Designing a minibinder against a PadR family regulator

The target was a PadR family transcriptional regulator from Methanosarcinaceae.

Target sequence: MLLERKEDENRISKMNNFSYFQQSLDKNKKLGLNNEELETIIKKHLDVIVLSLLKKKPMCGQDIIKEIFAQFDVFINQSSIYPILYSLKDRHVIEIHPLKGDLRTKIYVPTEKGMDLIDEKLNDFAIALNYMLSLIR

Starting binder sequence: MPKTPEEVFDAGLAALTEFAEEQQPGSRTIEVDKHLTEGEDIDYFIDLVVEDEDGERTAYFMQLDESVADLTVEEMLELIRAQ

Co-folded model of the target and the binder:
């Protein structure tokens, strides 16, 4: 009994330092856009996409991957997302809050100063994009 | 001796691949991606994309930190199954 309780507590502790999820990549085919070009654009400006999503609501890395797929039919792997999140955290643009009731999930939340930096970054990107659109159209 | 990062990735990928085969027998691996963060925290990220015979794709994601990096393939697989 005591040994079984100790093993259960050890297993629960290891589960807190390990995460797993899965996601179907079946595309909805609604966009009518060349998916390869959209994927390239999304991946090249992934930092802007991540900041836009975190500005709307706190998310974990898995939520961000799922949301990008839901909105754009574009699969983003963890190696693309987490370096961005960790860089933003190290610069104090975002911070980690634990999810209540789920010890494994790290929720990323903009800091007060981070929101100002996010707004500036997104506005600068929007201005640059307008210049490019003027050229193309 | 503690595992090298490559040994950690090899064990994690083996566990994730076995789990994916259990979920989708006969599927084939399309993509594997590995990422190590070495900043304030050390985390190992593994992505596995498989495709079944119908051409449908599934992504499997794993993350672990240093405290569980020395787990065996079977121990990692047991943690995946418990999620």
């Amino acid at each position: 009994m005591l040994l079984e309780r100790k093993e259960d507590e050890n297993r629960i502790s290891k589960m807190n330092n390990f995460s797993y999820f899965q996601q179907s990549l079946d595309k909805n085919k609604k966009l009518g856009l060349n998916n390869e070009e959209l994927e390239t654009i999304i991946k090249k400006h992934l930092d802007v996409i991540v900041l836009s999503l975190l500005k709307k609501k706190p998310m974990c890395g898995q939520d961000i991957i799922k949301e990008i797929f839901a909105q754009f039919d574009v699969f983003i792997n963890q190696s693309s997302i987490y370096p961005i999140l960790y860089s933003l955290k190290d610069r104090h643009v975002i911070e980690i809050h634990p999810l209540k009731g789920d010890l494994r999930t790290k929720i990323y939340v903009p800091t007060e100063k981070g929101m100002d930096l996010i707004d500036e970054k997104l506005n600068d990107f929007a201005i640059a994009l307008n210049y490019m659109l003027s050229l193309i159209r | 001796m503690p595992k090298t990062p490559e040994e950690v990735f090899d064990a994690g990928l083996a566990a994730l691949t076995e789990f994916a085969e259990e979920q989708q027998p006969g599927s084939r691996t399309i993509e594997v991606d590995k990422h190590l963060t070495e900043g304030e925290d050390i985390d190992y990220f593994i992505d596995l994309v498989v495709e079944d015979e119908d051409g449908e794709r599934t992504a499997y994601f794993m993350q672990l930190d240093e405290s569980v990096a020395d787990l065996t393939v079977e121990e990692m697989l047991e943690l995946i199954r418990a999620q």

All structures and binding outcomes described here were computed, and however plausible they seem, none was measured.

Design 1. Predicted affinity with the binder swap Ala59Asn was compromised relative to the starting design. Ala59, on strand 3, had paired its backbone with target Gln23 and rested against target Leu25 and Phe75. The variant could not be placed reliably, perhaps because a larger, polar amide suited those hydrophobic neighbours poorly.

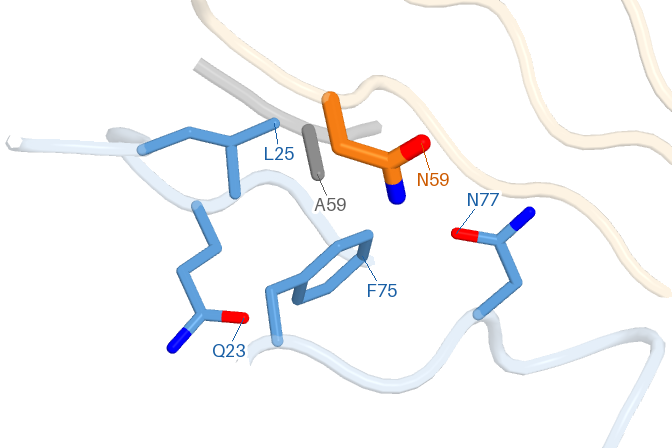
Binder swap Ala59Asn, with the old side chain gray, the new one orange, and target Gln23, Leu25, Phe75 and Asn77 blue. Only one of the repeated predictions is pictured each time, with dashes for its possible hydrogen bonds; some don't hold up in repeat predictions, and the text doesn't count them.

Design 2. The Glu40Leu variant was predicted to associate about as readily as the running best, still the starting design. Neither side chain at this loop position held a lasting contact. A salt bridge appeared between binder Asp41 and target Lys89, but brought no evident benefit, and the swap was dropped.

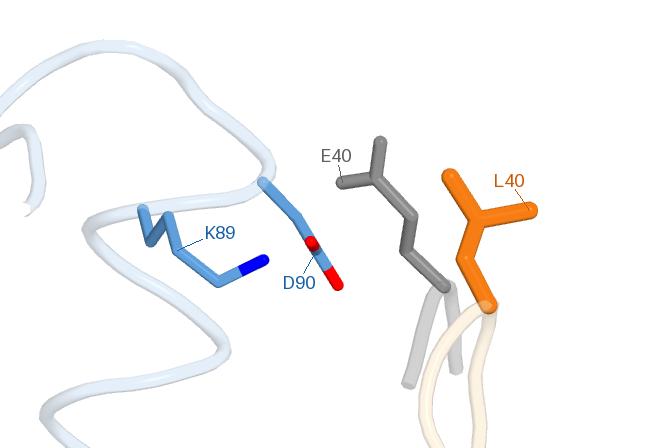
Glu40Leu, with target Lys89 and Asp90.

Design 3. Built from the running best, the Glu31Lys and Arg57Gln variant was the weaker predicted binder. Glu31 had only grazed target Asn77, whereas Arg57 had both paired with the backbone of target Leu25 and leaned on it. No dependable complex emerged to show which swap was responsible.

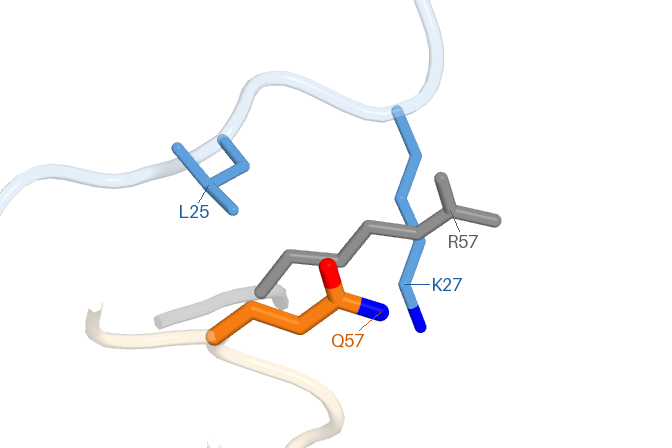
Arg57Gln, with target Leu25 and Lys27.

Design 4. The variant carrying Ala59Gly and Phe61Tyr behaved as a compromised binder in the models, with no settled placement. Phe61 had nestled among target Phe21, Ile65, Phe75 and Gln78. Burying a hydroxyl there may have cost something, or glycine may have loosened the strand while removing the methyl against target Leu25 and Phe75.

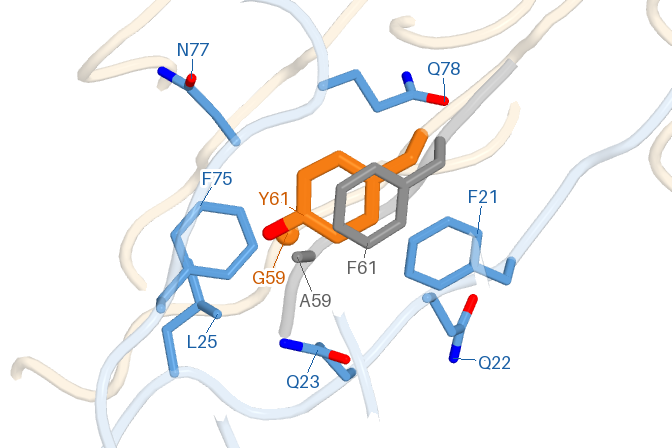
Ala59Gly and Phe61Tyr, with target residues including Phe21, Leu25, Phe75 and Gln78.

Design 5. Predicted affinity with Asp47Tyr was severely compromised. Asp47, on strand 2, had lain against target Asn77 and hydrogen-bonded to both the backbone and side chain of target Gln78. The variant found no convincing fit, probably because a bulky ring could not reproduce the short carboxylate's bonding.

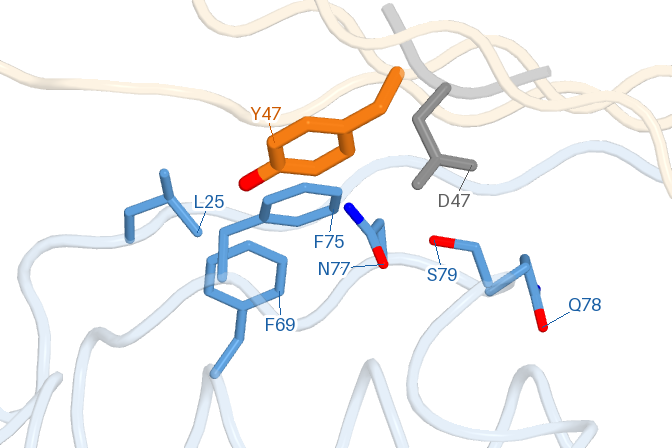
Asp47Tyr, with target residues including Phe75, Asn77, Gln78 and Ser79.

Design 6. With Glu40Asp and Tyr60Glu, the binder was expected to associate less readily than the running best, and its position was uncertain. Glu40 had made no stable contact, while Tyr60 had lain against target Tyr20 and Gln22. Trading that ring for a charge seemed the likelier cause, though it was not tested alone.

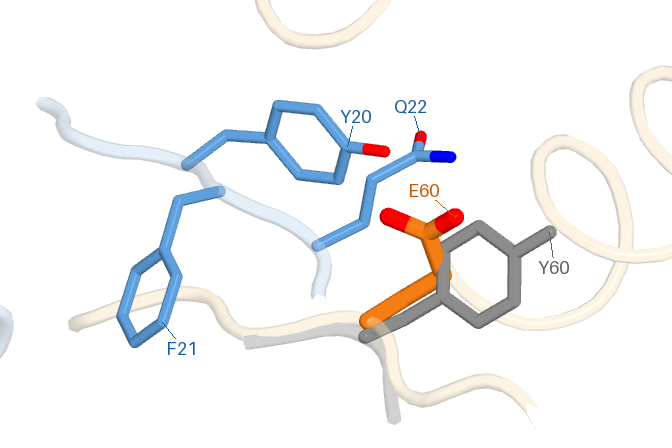
Tyr60Glu laid onto the earlier design's pose, with target Tyr20, Phe21 and Gln22.

Design 7. The Glu31Leu and Thr37Leu variant, built from the running best, was by far the stronger predicted binder. On strand 1, Thr37 had touched only target Tyr86, but Leu37 reached target Tyr82 and Pro83 as well. Leu31 had no persistent contact, and binder Asp43 lost its salt bridge to target Lys106. Fuller coverage of the hydrophobic patch plausibly explained the gain, although neither swap was isolated. This became the running best.

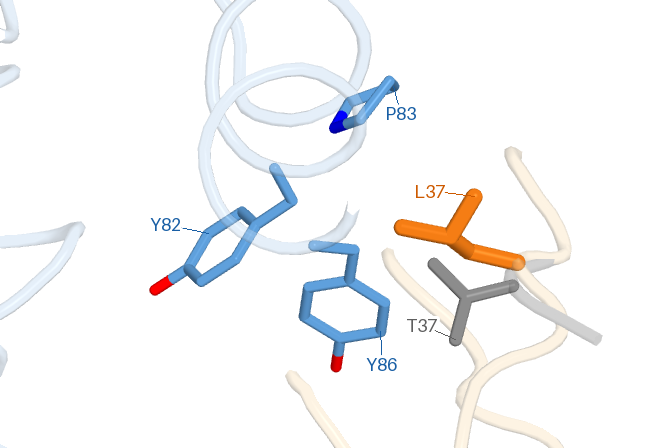
Thr37Leu, with target Tyr82, Pro83 and Tyr86.

Design 8. Variant Ile80Val behaved in the models as roughly equivalent to the running best and was not kept. The shorter side chain on helix 2 still met target Phe18 but no longer reached target Tyr20, suggesting that this particular contact was dispensable.

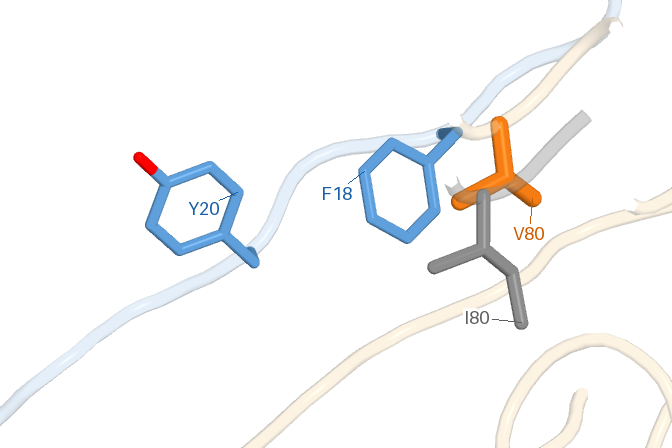
Ile80Val, with target Phe18 and Tyr20.

Design 9. Computed affinity with Phe45His and Ile46Ala fell sharply. On strand 2, His45 kept the contact with target Gln78 but lost target Tyr82, and position 46 lost its backbone hydrogen bond to Gln78. The binder shifted, pulling its Leu37 off target Pro83 and Tyr86. The smaller, more polar ring or a less well supported strand could have been responsible.

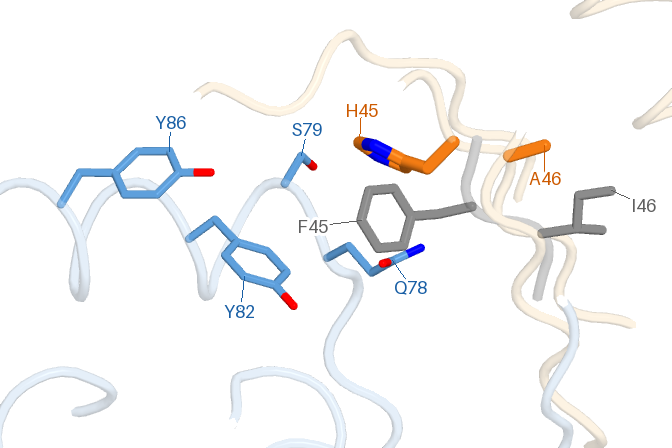
Phe45His and Ile46Ala, with target Gln78, Ser79, Tyr82 and Tyr86.

Design 10. The Asp47Leu and Leu71His variant was predicted to associate far less readily than the running best and had no reliable placement. Leucine could not supply the aspartate's hydrogen bonds to target Gln78, echoing design 5. Changing the binder's loop residue Leu71, which had rested on target Lys14, may also have contributed.

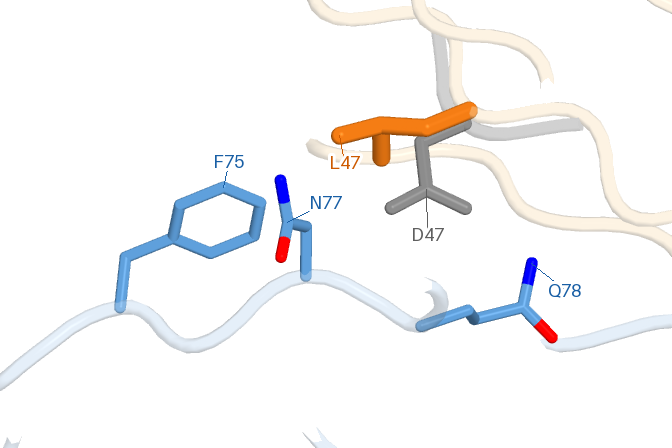
Asp47Leu laid onto the earlier design's pose, with target Phe75, Asn77 and Gln78.

Design 11. Built from the running best, the Asp54Trp variant was predicted to be neither stronger nor weaker. This loop position had no regular target partner before or after, so the large indole apparently had nothing to cover. The swap was left behind.

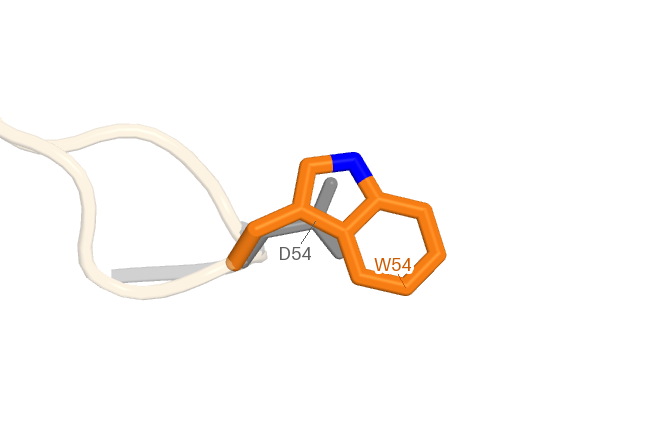
Asp54Trp, with no target residue close enough to be drawn.

Design 12. The variant with His35Tyr and Tyr60Met behaved as an improved binder in the models and became the running best. His35 had contacted target Ser79, and Tyr35 extended to target Pro83, a good partner for an aromatic ring. Met60 stayed against target Tyr20 while giving up target Gln22, and binder Asp43 regained its bridge to target Lys106. Either swap could have supplied the benefit.

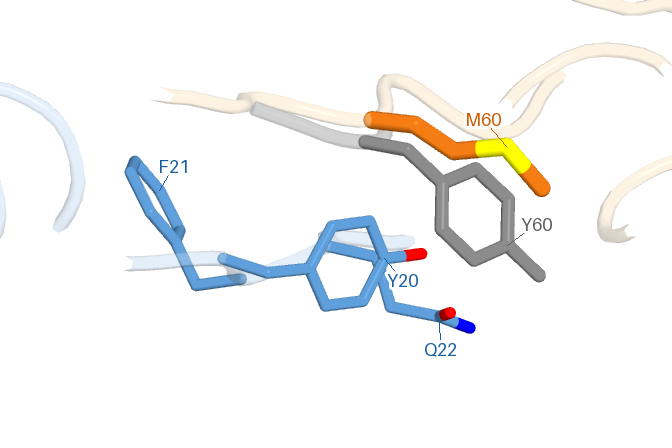
Tyr60Met, with target Tyr20, Phe21 and Gln22.

Design 13. Predicted affinity with Arg57Lys and Gln63Phe was badly compromised. Strand 3 slipped along the target by two residues: binder position 57 changed its backbone partner from target Leu25 to Gln23, and position 63 from target Ser19 to Asn17. One or both of the original side chains may have helped set the register.

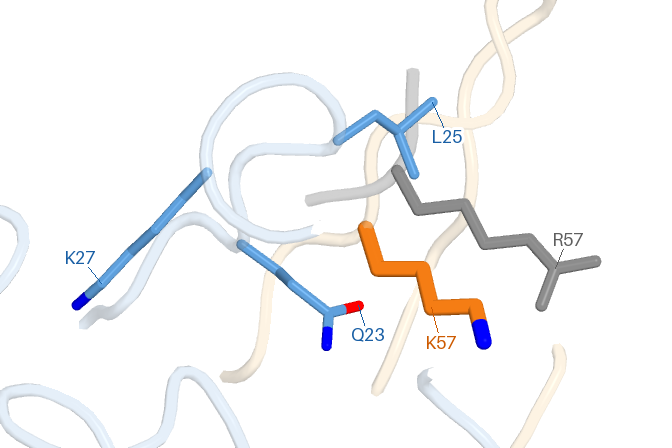
Arg57Lys, with target Gln23, Leu25 and Lys27.

Design 14. With Phe61Tyr alone, the binder was expected to associate about as readily as the running best. Tyr61 stayed against target Phe21, Ile65 and Gln78, left target Gln23 and Phe75, and hydrogen-bonded to the backbone of target Ile76. Its backbone partner moved from target Phe21 to Ser19, so a slipped register was not always costly, perhaps because the new bond compensated. Phe61 was retained.

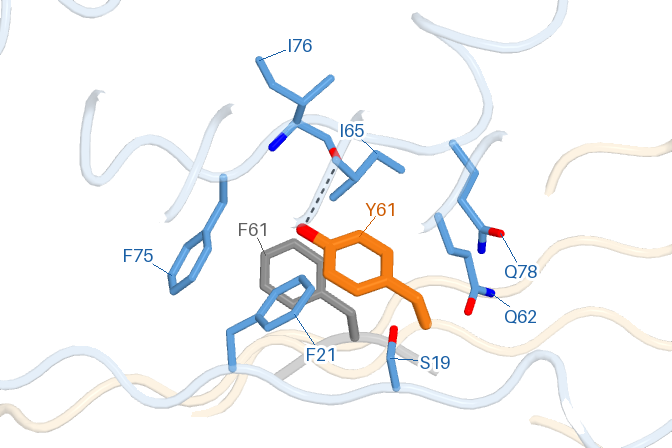
Phe61Tyr, with target residues including Ser19, Phe21, Ile65, Ile76 and Gln78.

Design 15. The Glu56Lys variant, built from the running best, was the stronger predicted binder and replaced it. Glu56 had held no consistent contact, though in the starting design it had sat near the like-charged target Asp26. Lys56 only brushed target Ser24 through Lys27. Elsewhere, binder Thr58 gained a hydrogen bond to target Ser24, and binder Asp65 a salt bridge to target Arg104. A more compatible charge near Asp26 may have helped, but the lysine's own contacts explained little.

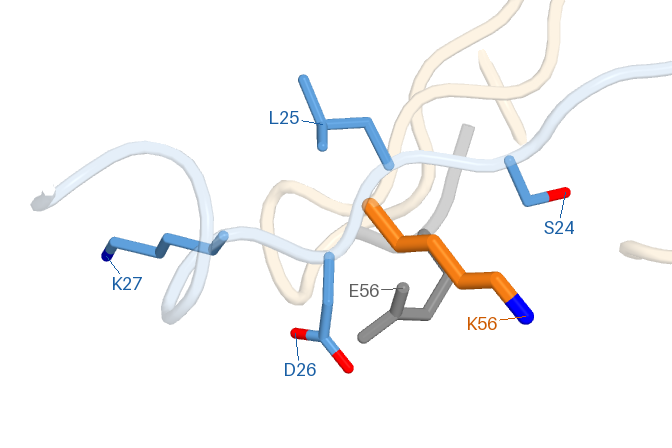
Glu56Lys, with target Ser24, Leu25, Asp26 and Lys27.

Design 16. The variant with Arg57Gln and Ala59Ser behaved as a severely compromised binder in the models and was discarded. Both positions kept their backbone pairing but lost target Phe75, and Ser59 hydrogen-bonded to target Gln78. The binder shifted, taking its Leu37 off target Tyr82. Lost hydrophobic contact plausibly outweighed the new bond, though the swaps could not be separated.

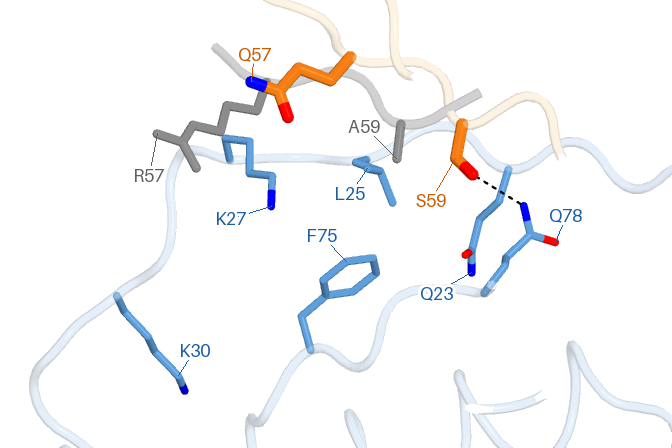
Arg57Gln and Ala59Ser, with target residues including Gln23, Leu25, Phe75 and Gln78.

The overall best was design 15, which carried Glu31Leu, His35Tyr, Thr37Leu, Glu56Lys and Tyr60Met. Its interface was modelled with confidence, and it was predicted to bind far better than the starting design.

Final binder sequence: MPKTPEEVFDAGLAALTEFAEEQQPGSRTILVDKYLLEGEDIDYFIDLVVEDEDGKRTAMFMQLDESVADLTVEEMLELIRAQ

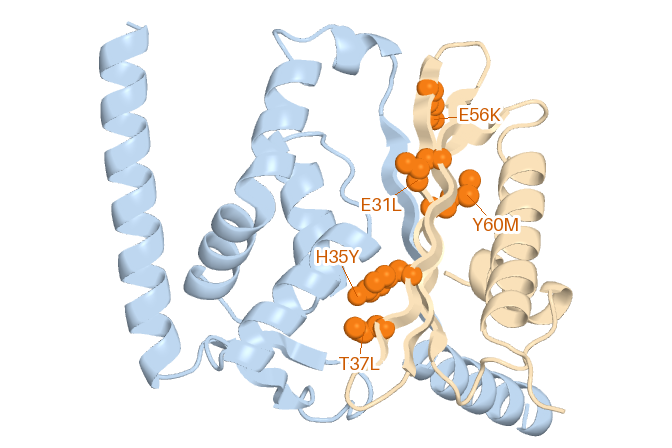
The final complex, with the target pale blue, the binder pale orange and side chains that differ from the start as orange spheres.

The predictions favored a binder whose strand 3 paired along target Asn17 to Leu25. On that strand they preferred Arg57 and a small, nonpolar Ala59 against target Phe75, and lysine over glutamate at 56. Either phenylalanine or tyrosine served at 61, beside target Phe21 and Ile65. Hydrophobic binder residues, including Leu16, Phe19, Met60, Met62 and Leu64, covered target Phe18 and Tyr20.

Along target Gln78 to Tyr86, the models favored a short hydrogen-bond acceptor at binder position 47 and broad hydrophobic or aromatic surfaces from binder Tyr35, Leu37 and Phe45. The evidence for those last three positions, as for 57 and 60, came only from paired swaps.

The predictions argued against replacing binder Asp47 with a bulky or nonpolar residue and against making position 59 polar. More tentatively, they disfavored an acid at 60 and changes to Phe45, Ile46, Arg57 or Gln63. Adding hydrophobic bulk at binder loop positions 40 and 54, which did not engage the target, brought no predicted gain.